Engineer: The target is uracil phosphoribosyltransferase from Methanothermobacter thermautotrophicus.

Target sequence: MDGERMMLRVIDNLIVREKLTTIRCRGIDPASFRRGVTDIGRYMAYEFADTLKWREVEVETPLGTASGVEITDRDRIVLLSILRASLPFTEGVMKVFPEAEHGIIGARRSDEPPFRVSIDYIRVPELDDKILVIADPMLATGNTMIGILEALEAHGSPARTVVFNIISSRMGLDRVLQRGIDVYTCGVEEEVNDMGYIVPGLGDAGDLAFGRPSD

Starting minibinder: SNDEALRRLLAEVRAVRKEEGSGGSPITLALLDFIEASALYALDSDSEKRKKDLLEAAREMKKAIQ

Modelled complex:
């Protein structure tokens, strides 16, 4: 089927690249990190929106009738947040798609190899025939994303699944693309260290956004 | 246990809210309220109060997004 190719979109917009540079800087404060992540989420949603179905419409202005457009896929979008790091990221996406239904996933990764993932909490709407958008700032080993995709199988069969990342490893990216899932990312990096972190990456996005949790 | 996971989720939500502070994004704060209400309802699904709170949180989330 020629029309169903796996797709990777690497965002090359200069403003986005500058924002990525800023959020990666050692010593960034949490509020600045959250704002940058939100801004990237908004821009990525604009890039994604160009792939949605739409129709021509007419609109009445104070001075006459003008041609316009209406996105017809808006009501089919389901946006998933993965606690905690994805919250500012999905905030940016929601500014573009305020009508989107929203799902919430709490997931944990083990601190020890093989870094197994448990889904602590899942609340999602019915996914049949929806356009599912999963926003997660970092795609490192891919364990968390694959675990989430597997858990979501019980919640319906989306017509389309798209993953939004800020930084993706080659390893994690290949695992997601092999499942026939489109990925939007701001960067692809080759190294994942022994702790499961992308290098040079940016660090722990949850900690950068919200501080280290109390033990 | 499932209850332990839900209580850990609640603790995470409360910690994120504290870091976000009173000047935080209305959308993020509304999402946190919705997550909290969802977890509380899951811990006691027979509670009419928690069901009402969840429905109110969902309405407030829609308002915050617009």
């Amino acid at each position: 089927m020629d029309g169903e190719r796996m797709m990777l979109r690497v965002i090359d917009n200069l403003i986005v690249r500058e924002k990525l540079t800023t959020i990666r800087c050692r010593g960034i404060d949490p509020a600045s990190f959250r704002r940058g992540v939100t801004d990237i989420g908004r821009y990525m949603a604009y890039e994604f929106a160009d792939t949605l179905k739409w129709r021509e419409v007419e609109v009445e202005t104070p001075l006459g009738t003008a041609s316009g457009v209406e996105i017809t896929d808006r009501d089919r979008i389901v946006l998933l947040s993965i606690l905690r790091a994805s919250l500012p990221f999905t905030e940016g996406v929601m500014k573009v798609f305020p009508e989107a239904e929203h799902g919430i996933i709490g997931a944990r990764r083990s601190d020890e190899p093989p870094f197994r993932v448990s889904i602590d909490y899942i609340r999602v709407p019915e996914l049949d025939d929806k356009i599912l958008v999963i926003a997660d700032p970092m795609l490192a080993t891919g364990n968390t994303m694959i675990g989430i995709l597997e858990a979501l199988e019980a919640h319906g069969s989306p017509a389309r699944t798209v993953v939004f990342n800020i930084i993706s490893s080659r390893m994690g990216l290949d695992r997601v693309l092999q499942r026939g899932i489109d990925v939007y990312t701001c960067g692809v990096e080759e190294e994942v260290n022994d702790m499961g972190y992308i290098v040079p990456g940016l660090g722990d996005a949850g900690d950068l956004a919200f501080g280290r949790p109390s033990d | 246990s499932n209850d332990e996971a839900l209580r850990r989720l609640l603790a995470e939500v409360r910690a994120v809210r504290k870091e976000e502070g009173s000047g935080g994004s209305p959308i993020t704060l509304a999402l946190l309220d919705f997550i909290e209400a969802s977890a509380l309802y899951a811990l006691d699904s027979d509670s009419e109060k928690r069901k009402k709170d969840l429905l109110e949180a969902a309405r407030e989330m829609k308002k915050a997004i617009q």

Analyst: Every structure and binding effect discussed here is computed, not measured.

Engineer: The first round is E12K, in the binder's first helix, where E12 forms a salt bridge with the target's R84. Is predicted binding weaker or stronger?

Analyst: Weaker, so the starting design remains the parent, the design we build on. The variant has no reliable docked position. Lysine probably replaces attraction to R84 with repulsion.

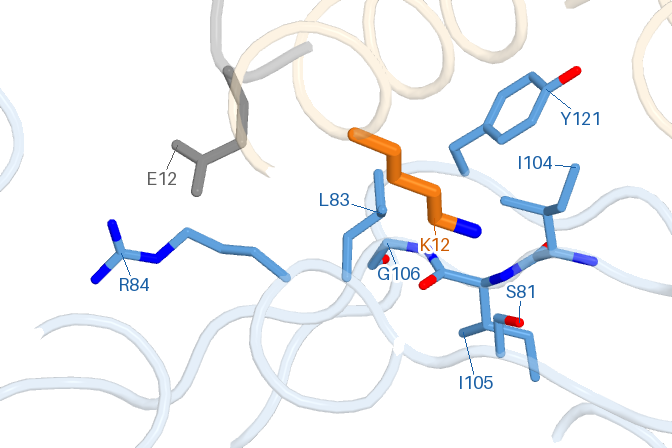
E12K laid onto the parent's pose near target L83, R84 and Y121, with the old side chain gray, the new one orange and target residues blue. Here and below, any dashes link polar atoms that lie close in one sampled model; a bond that most other predictions lack is treated as absent in the text.

Engineer: Binder E20, also in the first helix, pairs with the target's R34. With E20V, is the binder predicted to become less sticky?

Analyst: No, stickier, and this becomes the parent. V20 rests against target F210. Its own salt bridge is gone, as is the one from binder E12 to target R84, so covering an aromatic ring with a nonpolar side chain seems worth more here.

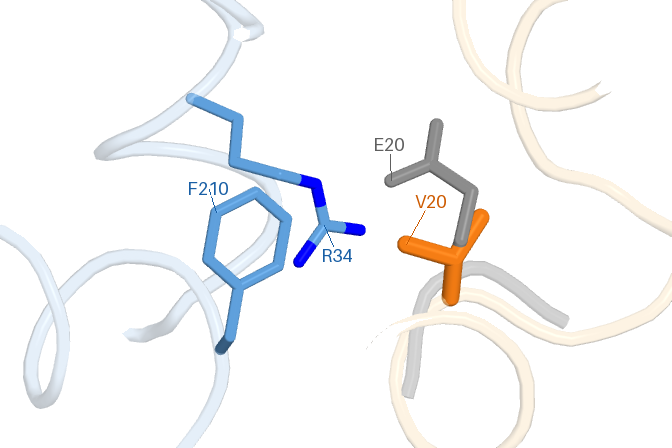
E20V with target R34 and F210.

Engineer: In the binder's second helix, T28 hydrogen-bonds to target E91. T28M: keep or toss?

Analyst: Keep; predicted binding improves, giving a new parent. Methionine reaches target L87 and P88. Its flexible, greasy chain probably fits that nonpolar patch well enough to outweigh the lost hydrogen bond.

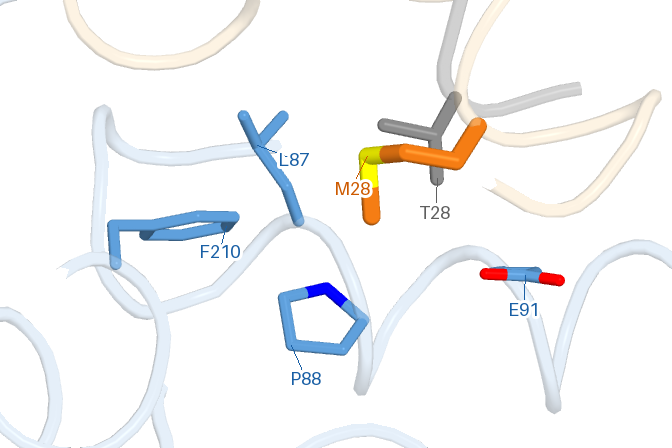
T28M with target L87, P88, E91 and F210.

Engineer: Binder E12 now simply lies against target R84. My colleague expects E12H to bind more poorly than the parent. Is that true?

Analyst: The prediction agrees, so E12 stays. Histidine touches target L83 as well as R84. There was no salt bridge left to lose, but as the lysine result also suggests, a negative charge may still help near that arginine.

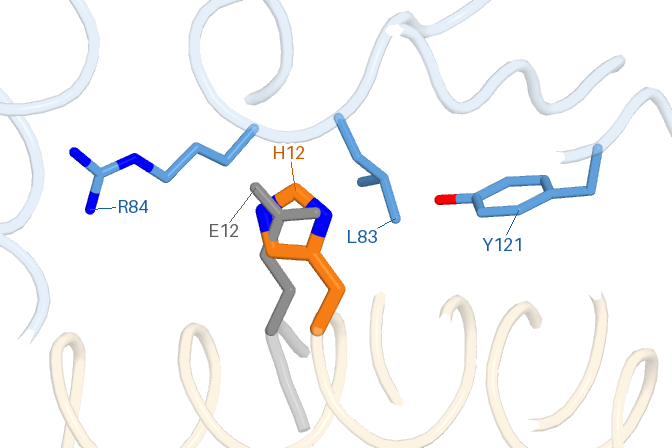
E12H with target L83, R84 and Y121.

Engineer: Next are S25Y and I27Y together. The binder's loop residue S25 hydrogen-bonds to target E91, and I27, in the second helix, touches target E91 and K95. Weaker or stronger?

Analyst: Predicted weaker, so neither is kept. Y25 meets target R34 and E91, while Y27 touches M94 and hydrogen-bonds to E91 and H102. However, binder L6, L9 and L31 lose contact with target Y121, L83 and L87, respectively. The added bulk may unseat the helices, though neither tyrosine can be blamed alone.

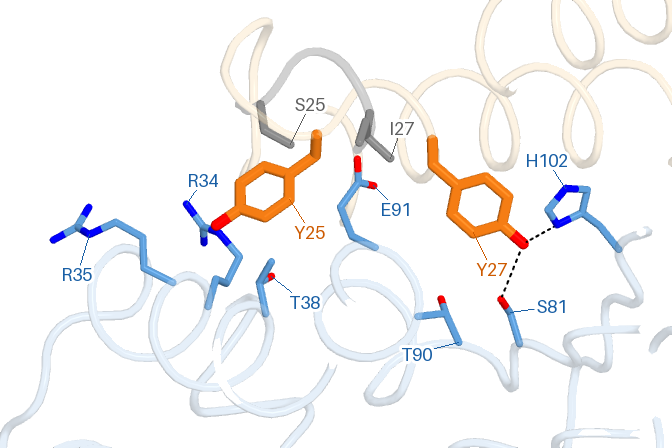
S25Y and I27Y with target residues including R34, E91 and H102.

Engineer: Binder V20 sits against target F210. Does V20W make the binder less sticky?

Analyst: Yes, less sticky in the prediction, so valine stays. Tryptophan spreads across target R34, L87, P88, E91 and F210, but the binder shifts, and its L6, L9 and I27 lose contacts. The site seems to suit a nonpolar residue small enough to leave the pose undisturbed.

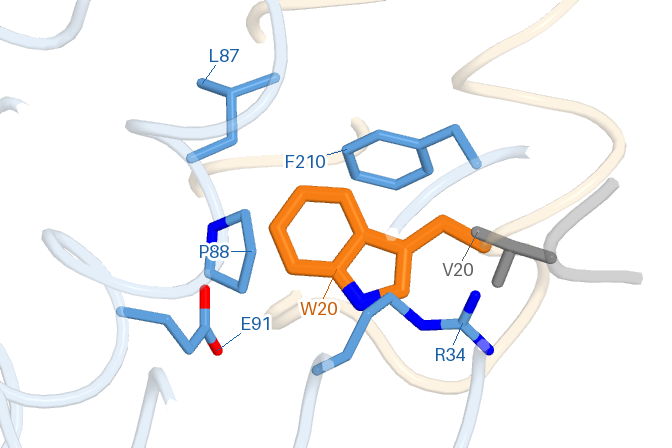
V20W with target R34, L87, P88, E91 and F210.

Engineer: Y41, in the binder's second helix, has no consistent contact with the target. Y41W: keep or toss?

Analyst: Either; predicted binding is about the same, and the parent stands. Tryptophan only grazes target R123, probably too lightly to matter.

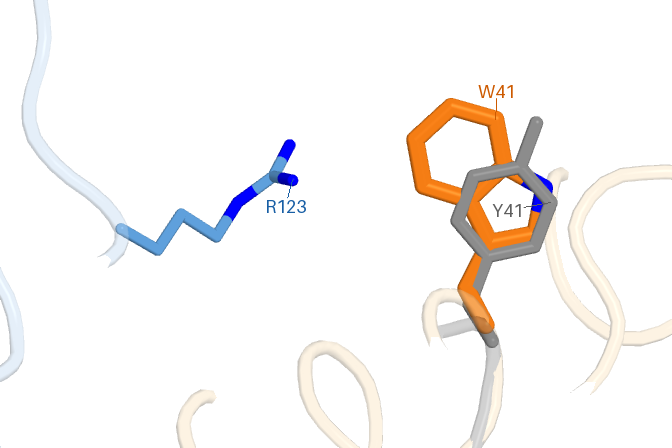
Y41W with target R123.

Engineer: Binder L29, in the same helix, also lacks a regular partner on the target. Would my colleague be justified in expecting poorer binding from L29K?

Analyst: No, predicted binding is comparable, and the parent is unchanged. Lysine finds no lasting partner either, which probably explains why the new charge is tolerated.

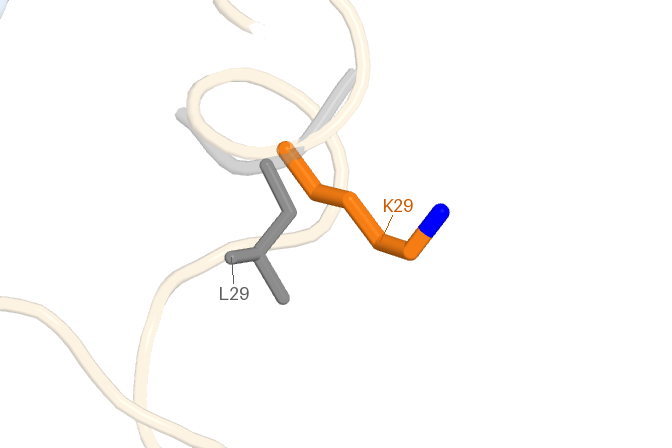
L29K, with no target residue close enough to be drawn.

Engineer: This round combines A5S and K62R. A5, in the binder's first helix, touches target D120. K62, in the third, hydrogen-bonds to the backbone of target P98 and A100. Weaker or stronger?

Analyst: Neither, by the prediction, so they are not carried forward. Serine still touches D120, while arginine makes no persistent contact. The lysine's hydrogen bonds look dispensable, unless the two substitutions offset each other.

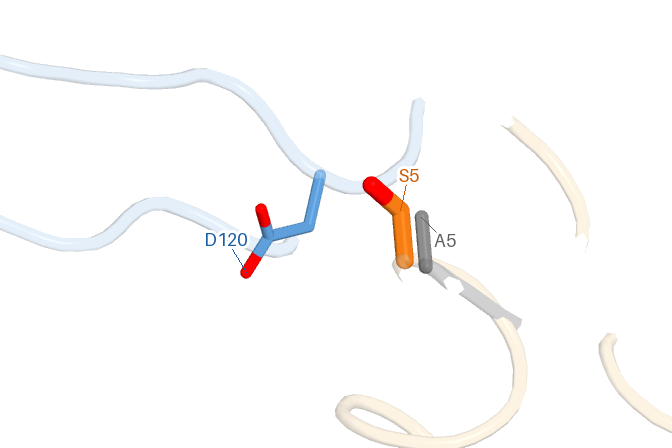
A5S with target D120.

Engineer: Binder S38, in the second helix, brushes target I104, Y121 and R123. Does S38D reduce stickiness?

Analyst: Yes, predicted binding falls, so serine stays. Aspartate hydrogen-bonds to Y121 and forms a salt bridge with R123, while binder L31 loses target L87. Stripping water from a charged group may cost more than those new bonds repay.

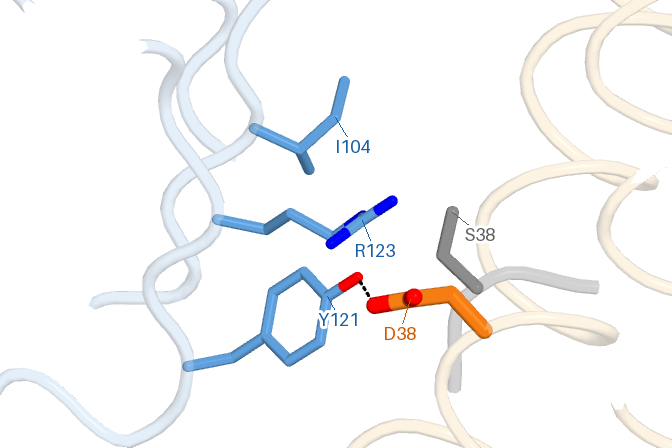
S38D with target I104, Y121 and R123.

Engineer: Binder E12 lies against target R84, and L54, in the binder's third helix, just reaches target R123. E12F with L54Y: keep or toss?

Analyst: Toss; predicted binding is far worse. F12 contacts target L83, R84 and L87, Y54 still only skims R123, and binder S38 gains hydrogen bonds to target Y121 and R123. Those contacts don't explain the drop. Removing the glutamate fits the earlier setbacks at that position, but the tyrosine could contribute too.

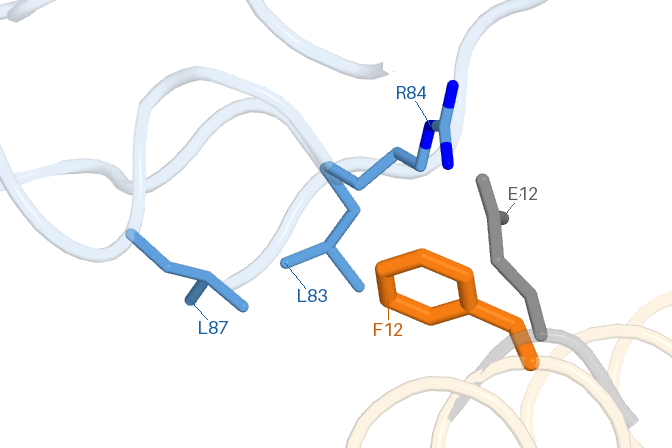
E12F with target L83, R84 and L87.

Engineer: Binder L31, in the second helix, contacts target L87 and H102. My colleague thinks L31Q binds more poorly than the parent. Does it?

Analyst: No, the two are comparable in the prediction, and leucine stays. Glutamine hydrogen-bonds to target T90 and leans on M94, while binder S38 and I65 gain contact with target Y121 and H102, respectively. These gains may make up for the leucine's packing.

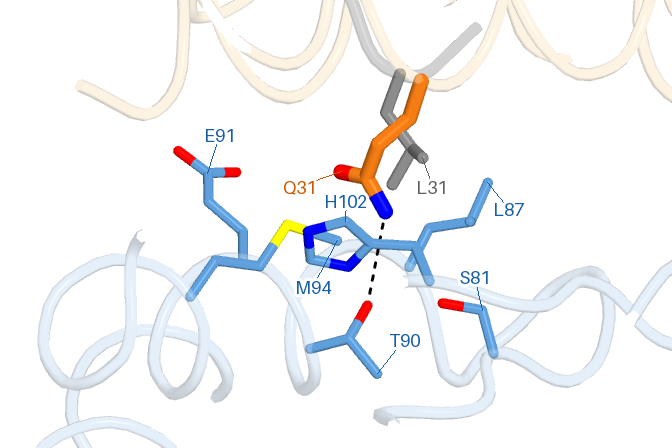
L31Q with target residues including L87, T90, M94 and H102.

Engineer: Now L54P alone, at the binder position that just reaches target R123. Weaker or stronger?

Analyst: Predicted weaker, so it is dropped. Proline makes the same glancing contact, and binder I27 even gains target M94. The likelier cause lies within the binder: proline cannot donate a backbone hydrogen bond and may disrupt the third helix.

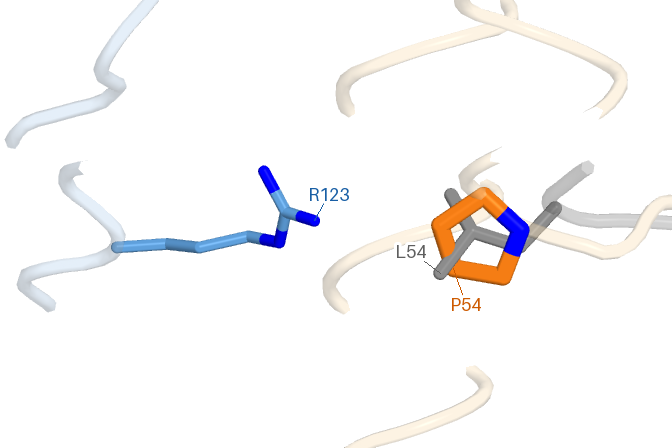
L54P with target R123.

Engineer: Back to binder L31, against target L87 and H102. Does L31N make the binder less sticky?

Analyst: Yes, far less in the prediction, so the parent holds. Asparagine hydrogen-bonds to H102 without replacing the leucine's packing, and binder F34 loses target I104. Since glutamine is tolerated, polarity alone is an unlikely cause. Asparagine has less reach than glutamine, less nonpolar surface than leucine, and suits helices less than either.

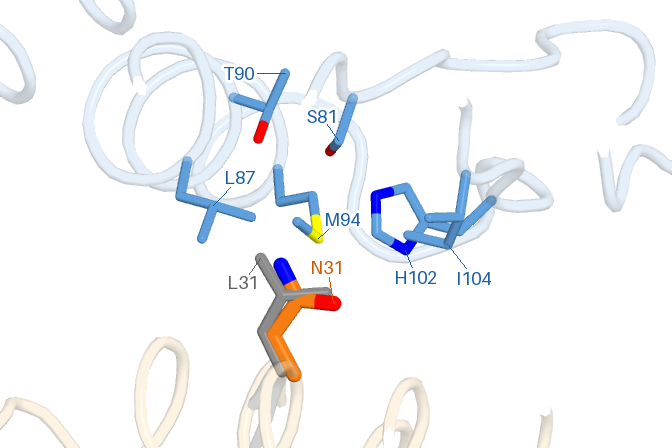
L31N with target residues including L87, H102 and I104.

Engineer: V16, in the binder's first helix, touches target R84 and F210. I35, in the second, touches target L83 and I104. V16A with I35V: keep or toss?

Analyst: Keep; predicted binding improves, and this is the new parent. A16 retains F210, and V35 retains both partners. Binder E19 gains target P30 and a salt bridge to R34, and binder S38 settles against target Y121. Binder R8 loses a salt bridge to target D120, and binder E12 and L31 leave target R84 and L87. Smaller side chains may let the helices seat better, though the credit belongs to the pair.

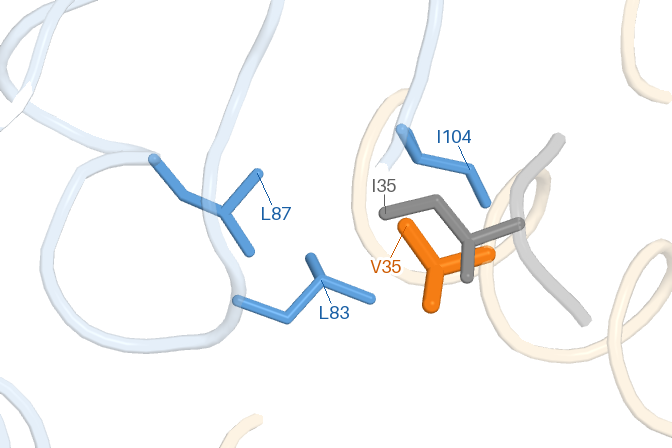
I35V with target L83, L87 and I104.

Engineer: A39, in the binder's second helix, has no stable target contact, while I65, in the third, touches target M94 and P98. My colleague expects A39L with I65A to bind more poorly. Is that so?

Analyst: No, it is predicted to bind more strongly and becomes the parent. L39 reaches target Y121, and A65 keeps P98. Binder L9 trades target L83 and Y121 for G106, binder I27 and L31 gain target M94 and L87, and binder M28 loses target F210. Leucine against the tyrosine ring is a plausible benefit, but neither substitution is tested alone.

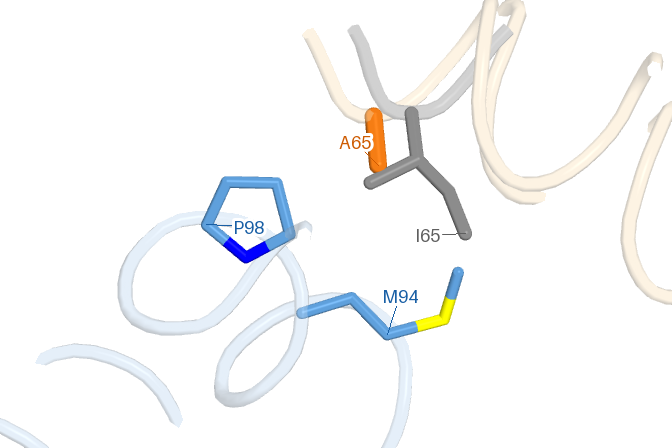
I65A with target M94 and P98.

Engineer: Binder M28 now lies against target L87, P88 and E91. Weaker or stronger with M28Y?

Analyst: Much weaker in the prediction, so methionine stays. Tyrosine keeps those partners and adds target R34 and F210, but binder I27 loses target E91. A rigid ring may crowd a site that a flexible chain can adapt to.

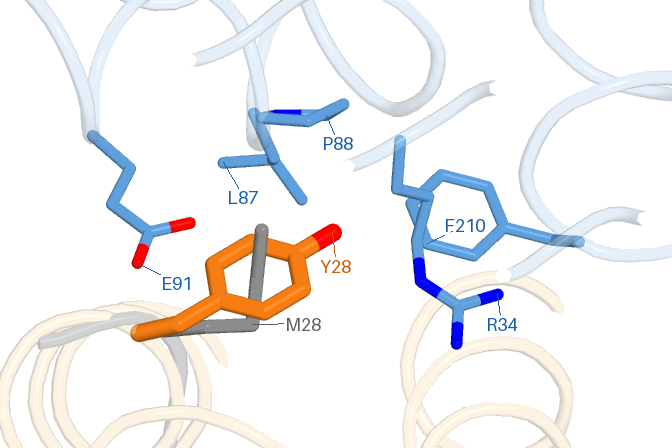
M28Y with target R34, L87, P88, E91 and F210.

Engineer: Which design is best overall?

Analyst: The one carrying V16A, E20V, T28M, I35V, A39L and I65A. It is predicted to bind far better than the start, with a confidently modelled interface.

Final sequence: SNDEALRRLLAEVRAARKEVGSGGSPIMLALLDFVEASLLYALDSDSEKRKKDLLEAAREMKKAAQ

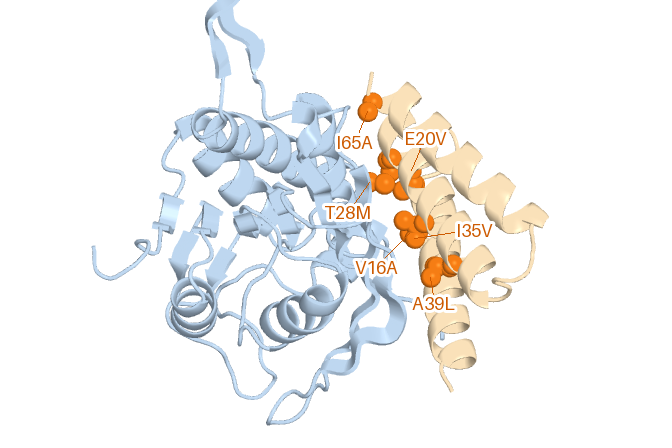
The final complex, with the target pale blue, the binder pale orange and side chains that differ from the start as orange spheres.

Engineer: What does this target want from a binder?

Analyst: The predictions favor nonpolar side chains of modest size over its hydrophobic patches. Binder A16 and V20 cover target F210, and the flexible M28 covers target L87 and P88. Binder F34 and V35 meet target I104, L6 and L39 meet target Y121, and I27 and L31 meet target M94. Position 31 accepts leucine or glutamine, but not asparagine. Small residues at 16, 35 and 65 do well, though each is tested only within a pair.

Polar support comes from binder E19 with target R34 and binder S25 with target E91. Glutamate is also favored at binder position 12, even without a lasting contact, while positions 29 and 41 tolerate the changes tried.

The predictions argue against large aromatics at binder positions 20 and 28, paired tyrosines at 25 and 27, aspartate at 38 and proline in the third helix. Extra contacts or a new salt bridge often fail to improve predicted binding when packing elsewhere is lost.